# Tuning a nanobody against an alpha-L-rhamnosidase C-terminal domain

The surface this nanobody covers is a proline-rich loop and the neighbouring beta strands, which present both arginines and hydrophobic side chains. It belongs to an alpha-L-rhamnosidase C-terminal domain-containing protein from Actinomycetes. Nothing here is measured: all structures and outcomes are predictions.

Target sequence: MILAQIEEWFHSGLAGIRAGSVAYRSLVVQPKVVGDLTHVKGSYRTPQGMARTEWTRGDGRFRLTVTVPTNTTAEVRVPTLGGRPGPTPDRATFTGVDGGYAVYRVPSGMYTFSTSTR

Starting nanobody: DVQLVESGGGLVQPGGSLRLSCAASGDTSRITTRGWYRQAPGKQRELVATIDNKGNKFYADSVKGRFTISRDNAKNTVYLQMNSLRPEDTAVYYCNAEDSRNIWNVKDYWGQGTLVTVSS

The two are predicted to dock like this:
Amino acid sequence: MILAQIEEWFHSGLAGIRAGSVAYRSLVVQPKVVGDLTHVKGSYRTPQGMARTEWTRGDGRFRLTVTVPTNTTAEVRVPTLGGRPGPTPDRATFTGVDGGYAVYRVPSGMYTFSTSTR
Amino acid sequence: DVQLVESGGGLVQPGGSLRLSCAASGDTSRITTRGWYRQAPGKQRELVATIDNKGNKFYADSVKGRFTISRDNAKNTVYLQMNSLRPEDTAVYYCNAEDSRNIWNVKDYWGQGTLVTVSS
């Protein structure tokens, strides 16, 4: 096992960043909420720039900030954790709830998502 | 400040239909989500349905396919169409308006509630 594969596993698993297409012009962001974790921050260098995620949860809300590099689109899958989607960010398209995730499609930019169990 | 007034509750037989209304007044320009919640005797309040300011809708599994949330922006009113009602839908129904533009400081507004009783 090489260190690069371990780093890729951490980014794709906990922070949830993976390729949606060849050369990362399309990304899938699907963070996994495991154990008692309340804050995860991750980044991944793509050919178009840095993709970043940061999520927190507390007080019945899950909050996710996603940075999508230039010339890149992303499918963002926000954990609902048994709750409902928060407001849809500007320039984001909400496509529905699928398997416990609120699903959005976004162009390049920075976006903040939320879900609520309250 | 936002004020919410529910109406349309009542007694209905199983299988029947009922339409709830929630009129909002005051400054609603900051409201991002409108919704319906319900609380049956001895139970915690639970989510029924929401509609955001872009028209995206969400339903609890227990009501999906039977209830429809909608909004009339001209009347500043949100509706809950309840079809195929069951005795377990009996509860006080509350409408909610939420300002979550700052997701770190969410503000909620609630109506006083309207009783729905589903019984033969």
């Amino acid at each position: 096992m090489i260190l690069a594969q371990i780093e890729e596993w951490f980014h794709s698993g906990l922070a949830g960043i993976r390729a949606g297409s060849v050369a990362y012009r399309s990304l899938v962001v699907q963070p996994k909420v495991v154990g008692d974790l309340t804050h995860v921050k991750g980044s991944y260098r793509t050919p178009q720039g840095m993709a970043r995620t940061e999520w927190t949860r507390g007080d019945g809300r899950f909050r996710l900030t996603v940075t999508v590099p230039t010339n890149t689109t992303a499918e963002v899958r926000v954990p609902t954790l048994g709750g409902r989607p928060g407001p849809t960010p500007d320039r984001a398209t909400f496509t529905g709830v699928d398997g416990g995730y609120a699903v959005y499609r976004v162009p390049s930019g920075m976006y903040t998502f939320s879900t609520s169990t309250r | 400040d936002v004020q919410l007034v529910e109406s349309g509750g009542g007694l209905v037989q199983p299988g029947g239909s009922l339409r709830l209304s929630c009129a909002a007044s005051g400054d609603t320009s900051r409201i991002t989500t409108r919704g319906w919640y319900r609380q049956a005797p001895g139970k915690q309040r639970e989510l029924v349905a929401t509609i955001d300011n872009k028209g995206n809708k969400f339903y609890a599994d227990s009501v999906k396919g039977r209830f429809t949330i909608s909004r009339d922006n001209a009347k500043n009113t949100v509706y809950l169409q309840m079809n195929s009602l069951r005795p377990e839908d009996t509860a006080v129904y509350y409408c909610n308006a939420e300002d979550s533009r700052n997701i770190w400081n969410v503000k909620d507004y609630w109506g006083q509630g309207t009783l729905v009783t589903v019984s033969s």

Numbering runs sequentially along each chain, without an antibody numbering scheme. Each round makes one mutation in the working design, meaning the best binder so far.

## CDR2 and CDR3 along the target's loop

Let's talk about F58→E first. The binder's F58, in CDR2, rests against the target's R84, P85 and V97. The mutation is predicted to hurt binding, and no reliable pose emerges. A glutamate near an arginine looks attractive, but a charged group is probably a poor substitute for a ring lying against proline and valine.

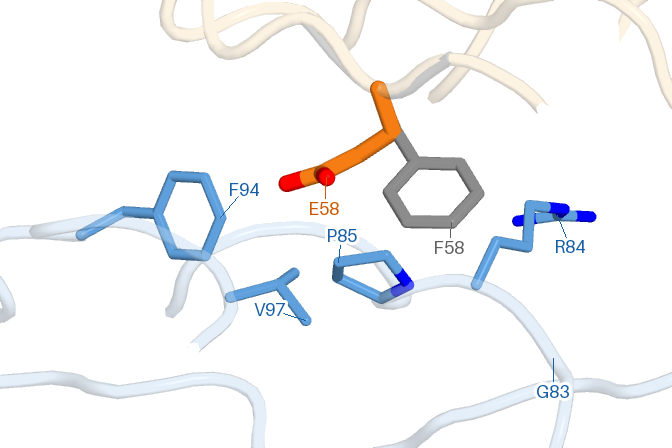
F58→E laid onto the earlier pose near target R84, P85 and V97, with the old side chain gray, the new one orange and target residues blue. Only one of the repeated predictions is pictured each time, with dashes for its possible hydrogen bonds; a bond that most other predictions lack is treated as absent in the text.

Round 2 is E98→I in CDR3, where the glutamate forms salt bridges with target R61 and R84. Compared with the working design, it produces looser predicted binding. The variant cannot be placed with confidence, plausibly because isoleucine leaves two positive charges without their partner.

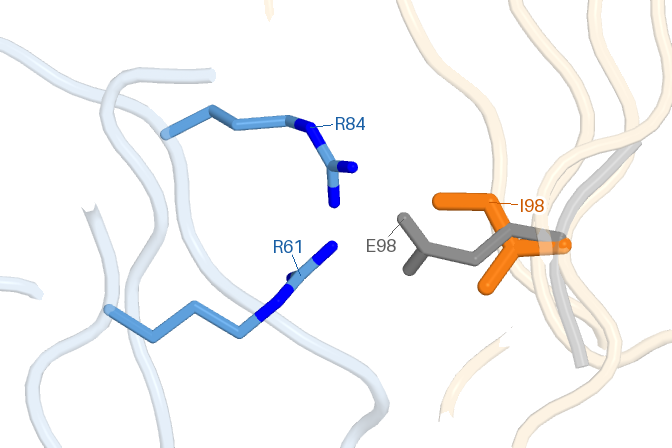
E98→I overlaid on the earlier pose, with target R61 and R84.

Round 3 tries F58→Y, adding a hydroxyl to the ring that touches target R84, P85 and V97. Given this mutation, the binder is predicted to bind worse. Its pose is uncertain, so the cause is too, though the site may have no room or hydrogen-bond partner for the hydroxyl.

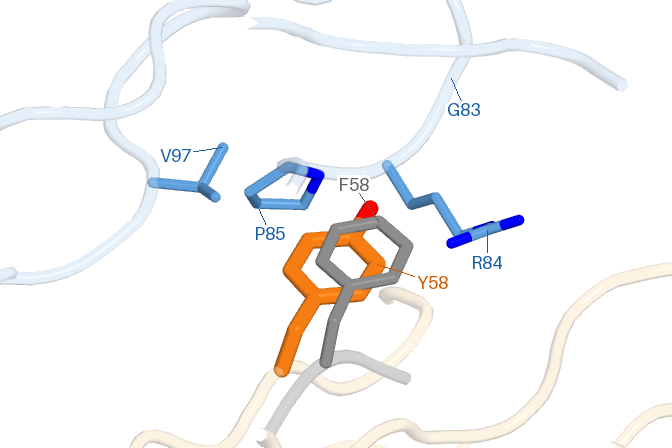
F58→Y beside target R84, P85 and V97.

In round 4, S100→K replaces a small CDR3 residue that sits against target P87. The binder bearing it is predicted to stick less well than the working design, and it finds no convincing pose. Lysine may be too long here, and it adds positive charge facing an arginine-rich surface.

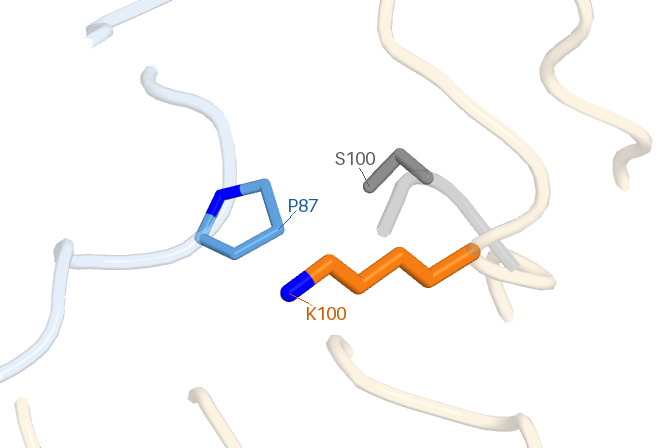
S100→K next to target P87.

Next, consider F58→W, a larger aromatic in place of the phenyl ring on target R84, P85 and V97. It is expected to hurt binding. No dependable pose comes out, which suggests that aromatic character alone is not enough and that the ring's outline matters.

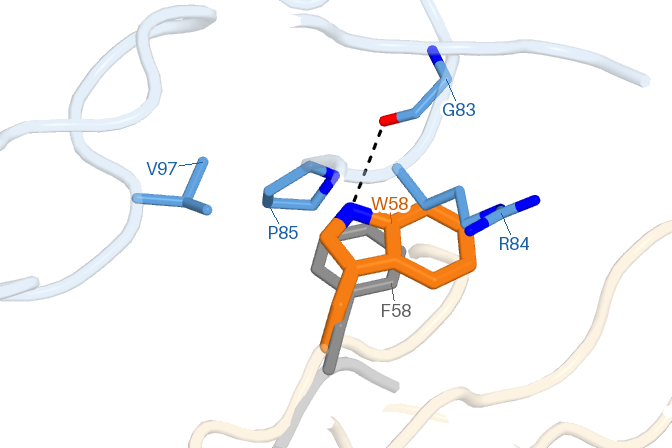
F58→W with target R84, P85 and V97.

Round 6 brings T50→Q to CDR2, where the threonine only grazes target R84. Against the working design, this produces tighter predicted binding. Q50 lies along R84, hydrogen-bonds to it, and makes another hydrogen bond to the backbone of target P85. The longer side chain apparently carries its amide across a gap that threonine cannot span. Q50 joins the working design.

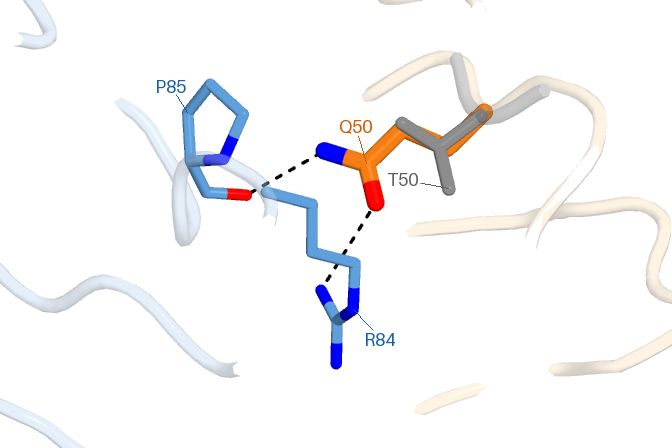
T50→Q facing target R84 and P85.

Round 7, F58→A, removes the ring that covers target R84, P85 and V97. With it, the binder is expected to bind far worse, and its placement is unresolved. A methyl group presumably leaves most of that patch bare.

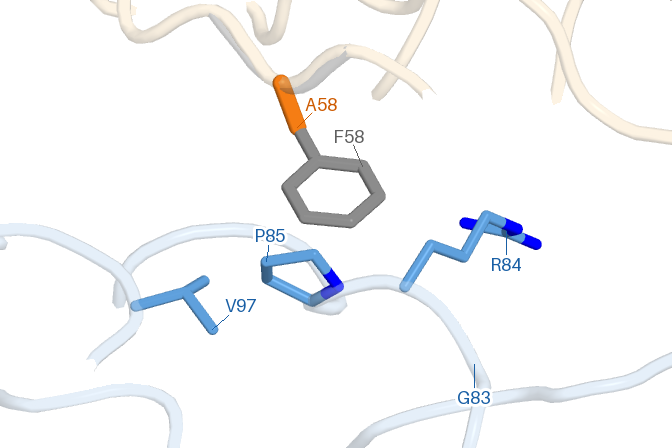
F58→A overlaid on the earlier pose near target R84, P85 and V97.

Round 8 uses F58→L, keeping a sizeable hydrophobic group opposite target R84, P85 and V97. This binder is predicted to stick far worse than the working design, again without a trustworthy pose. Branched leucine probably cannot reproduce the flat face that phenylalanine offers arginine and proline.

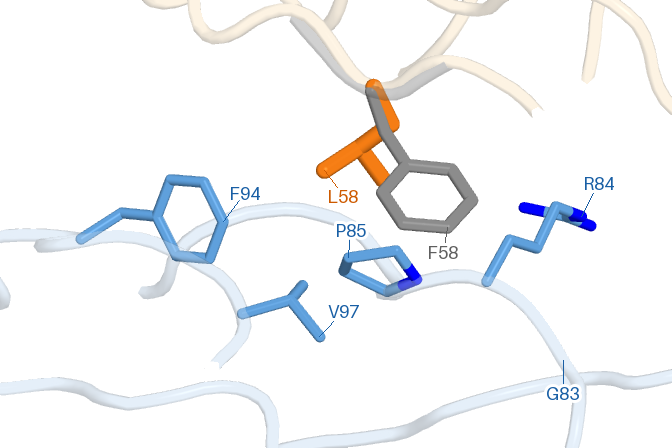
F58→L on the earlier pose, with target R84, P85 and V97.

## CDR3 across the target's strands, and the adjoining CDR2

Now take E98→D, which shortens the acid bridging target R61 and R84 by one carbon. It is predicted to hurt binding badly, leaving no reliable pose. The charge is unchanged, so the likely problem is reach: aspartate may be unable to engage both arginines.

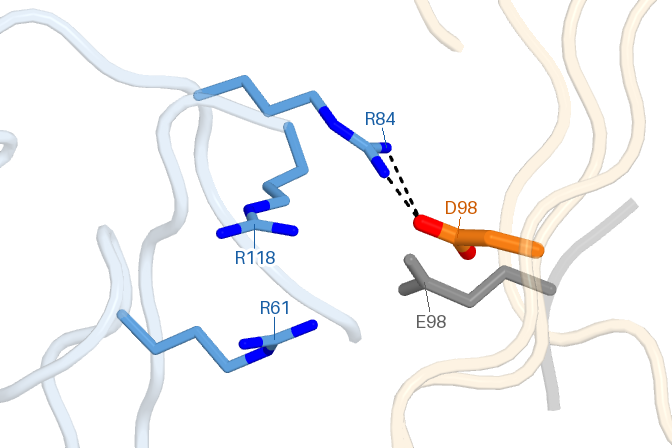
E98→D among target R61, R84 and R118.

Round 10 is I103→L. This CDR3 isoleucine touches target R63, T112 and S114, and its backbone hydrogen-bonds to R63. Relative to the working design, the mutation gives tighter computed binding. L103 keeps the hydrogen bond and the packing on R63 and S114 but loses T112, while binder S100 loses its contact with target P87. The contacts do not explain the gain, though moving the branch point away from the backbone may ease the loop's fit. L103 is carried forward.

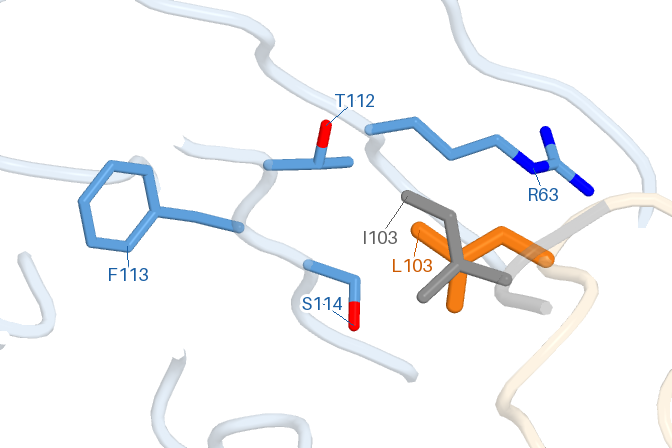
I103→L against target R63, T112 and S114.

Round 11 tests F58→I, a beta-branched side chain in place of the ring on target R84, P85 and V97. A binder given this is expected to bind far worse. No pose is convincing, and as with leucine, hydrophobicity without a flat ring seems insufficient.

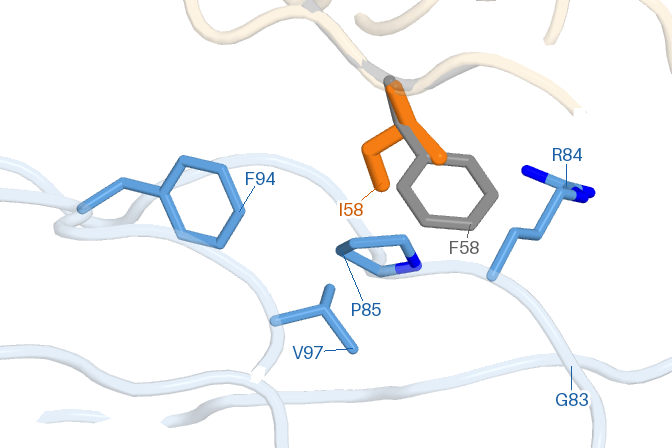
F58→I laid onto the earlier pose beside target R84, P85 and V97.

In round 12, E98→W exchanges the salt bridges to target R61 and R84 for an indole. The binder bearing it is predicted to stick far worse, and its position is uncertain. Tryptophan can stack on arginine, but here it probably adds awkward bulk while removing the complementary charge.

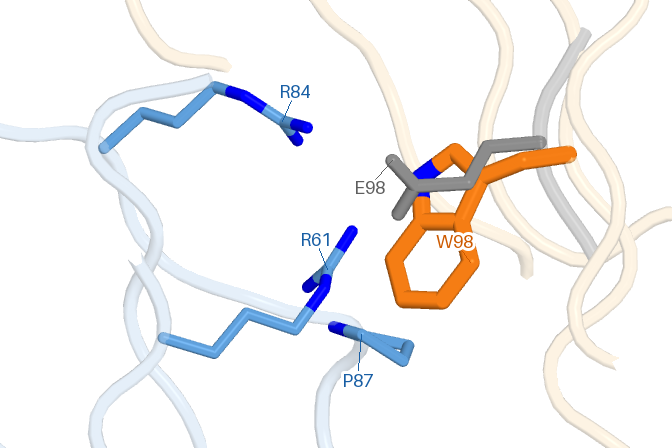
E98→W overlaid on the earlier pose, with target R61, R84 and P87.

Let's turn to L103→W. The leucine lies on target R63 and S114, with a backbone hydrogen bond to R63. The mutation hurts predicted binding. W103 instead packs on target R61 and directs its backbone hydrogen bond there, suggesting that the large ring pushes this part of CDR3 out of its former seat.

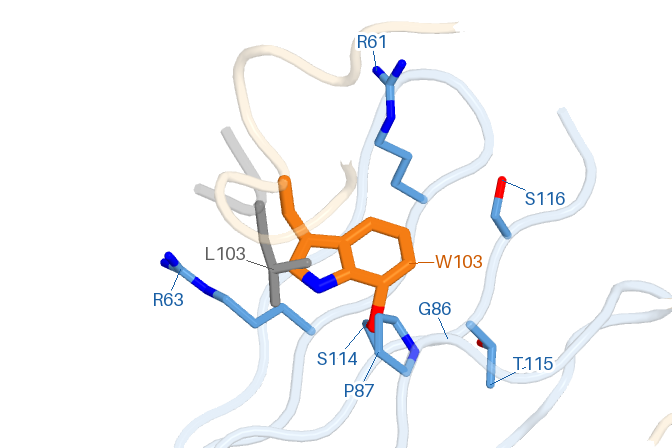
L103→W near target R61, R63 and S114.

Round 14 makes N53→G in CDR2, at a residue with no persistent target contact. Compared with the working design, it produces roughly equivalent predicted binding. Glycine makes no lasting contact either, so this side chain seems to contribute little. The working design keeps N53.

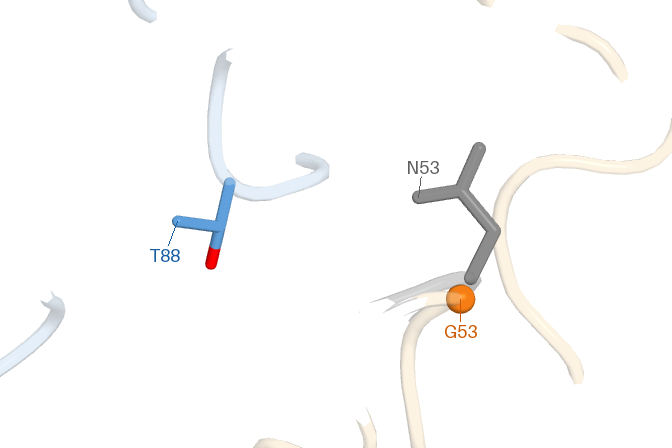
N53→G with target T88.

Round 15 is the reversal Q50→T, removing the glutamine that packs on target R84 and hydrogen-bonds to R84 and the P85 backbone. If the binder is given this, it is predicted to bind worse. Threonine once more only brushes R84, supporting the idea that glutamine's reach still matters with L103 present.

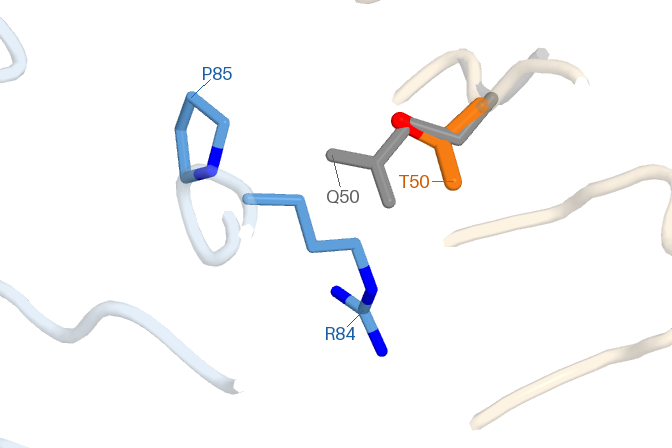
Q50→T opposite target R84 and P85.

## The three CDRs around the target's loop

Round 16 introduces K54→Y in CDR2, where the lysine leans on target T88 and forms a salt bridge with D90. This binder is predicted to stick far worse than the working design and has no dependable pose. Lost charge pairing, a poorly fitting ring, or both could be responsible.

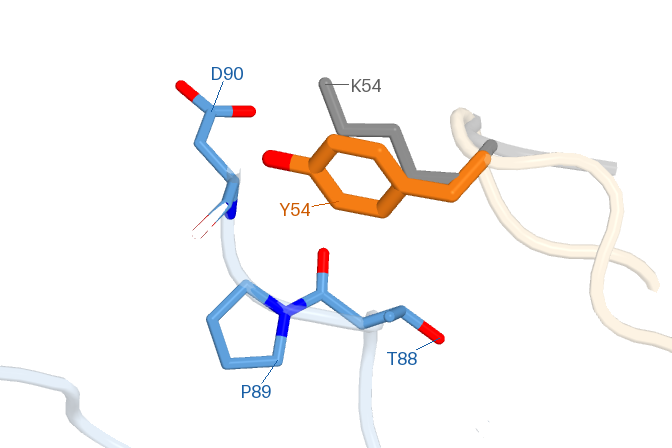
K54→Y on the earlier pose near target T88, P89 and D90.

Let's revisit F58→W, now alongside Q50 and L103, with the phenylalanine still on target R84, P85 and V97. It is predicted to hurt binding severely. The pose remains unresolved, so the intervening mutations do not appear to make room for the larger ring.

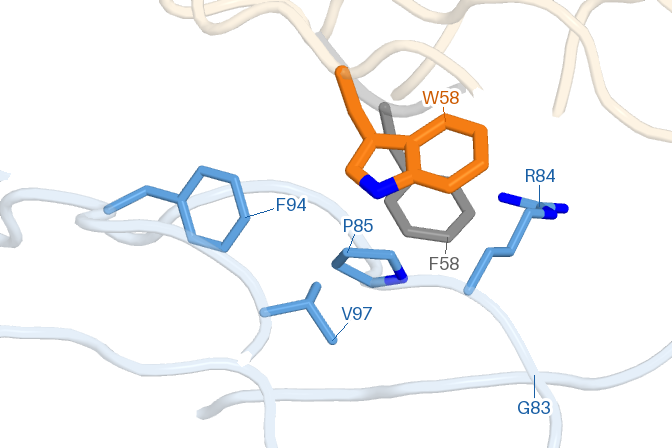
F58→W beside target R84, P85, F94 and V97.

Round 18 moves to CDR1 with T33→I, where the threonine makes only a glancing contact with target P87. Set against the working design, it gives tighter predicted binding. I33 packs on target G86 and P87. Elsewhere, binder S100 regains P87 and binder L103 picks up target T112. Isoleucine keeps threonine's beta branch while adding nonpolar surface, which likely suits a glycine-proline stretch and may help seat CDR3. I33 is kept.

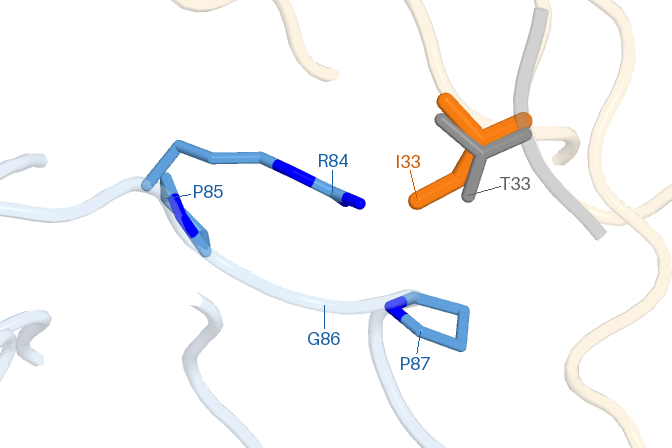
T33→I against target G86 and P87.

Round 19 tries S100→L at the serine touching target P87. With this mutation, the binder is expected to bind far worse. L100 has no lasting target contact, and binder L103 loses target T112. Taken with the lysine result, this suggests that a large side chain here disturbs how CDR3 sits.

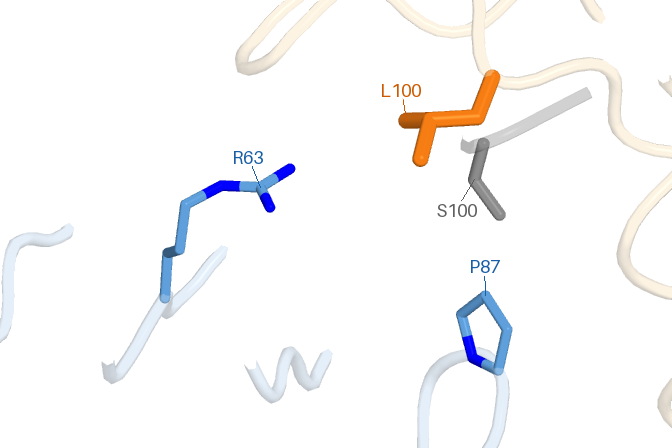
S100→L with target R63 and P87.

## The whole interface

The best design combines T33→I, T50→Q and I103→L. It is predicted to bind far better than the starting nanobody, and its modelled interface is a confident one.

Final nanobody: DVQLVESGGGLVQPGGSLRLSCAASGDTSRITIRGWYRQAPGKQRELVAQIDNKGNKFYADSVKGRFTISRDNAKNTVYLQMNSLRPEDTAVYYCNAEDSRNLWNVKDYWGQGTLVTVSS

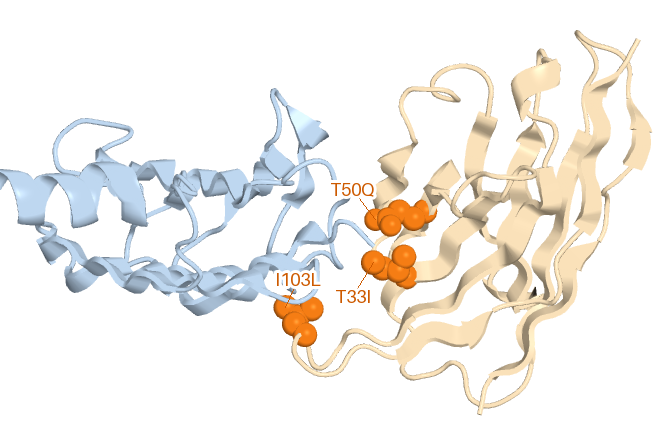
The final complex, with the target pale blue, the binder pale orange and side chains that differ from the start as orange spheres.

The predictions favor close complementarity to the target's loop from R84 to T88. Binder position 58 calls for phenylalanine over target R84, P85 and V97, since every replacement tried, even tyrosine, weakens predicted binding. Position 50 prefers glutamine, long and polar enough to reach target R84 and the P85 backbone, and position 33 prefers isoleucine against target G86 and P87.

The target's arginines favor glutamate at binder position 98, which in the final model bridges R61, R84 and R118. At position 103, leucine does best, lying across target R63, T112 and S114 with a backbone hydrogen bond to R63. Lysine is preferred to tyrosine at binder position 54, although the final model shows only its packing on target T88, without the D90 salt bridge. Position 53 tolerates glycine.

What the predictions discourage is shortening or neutralizing the binder's E98, reshaping its F58, putting tryptophan at 103, or replacing the small S100 with something long or bulky.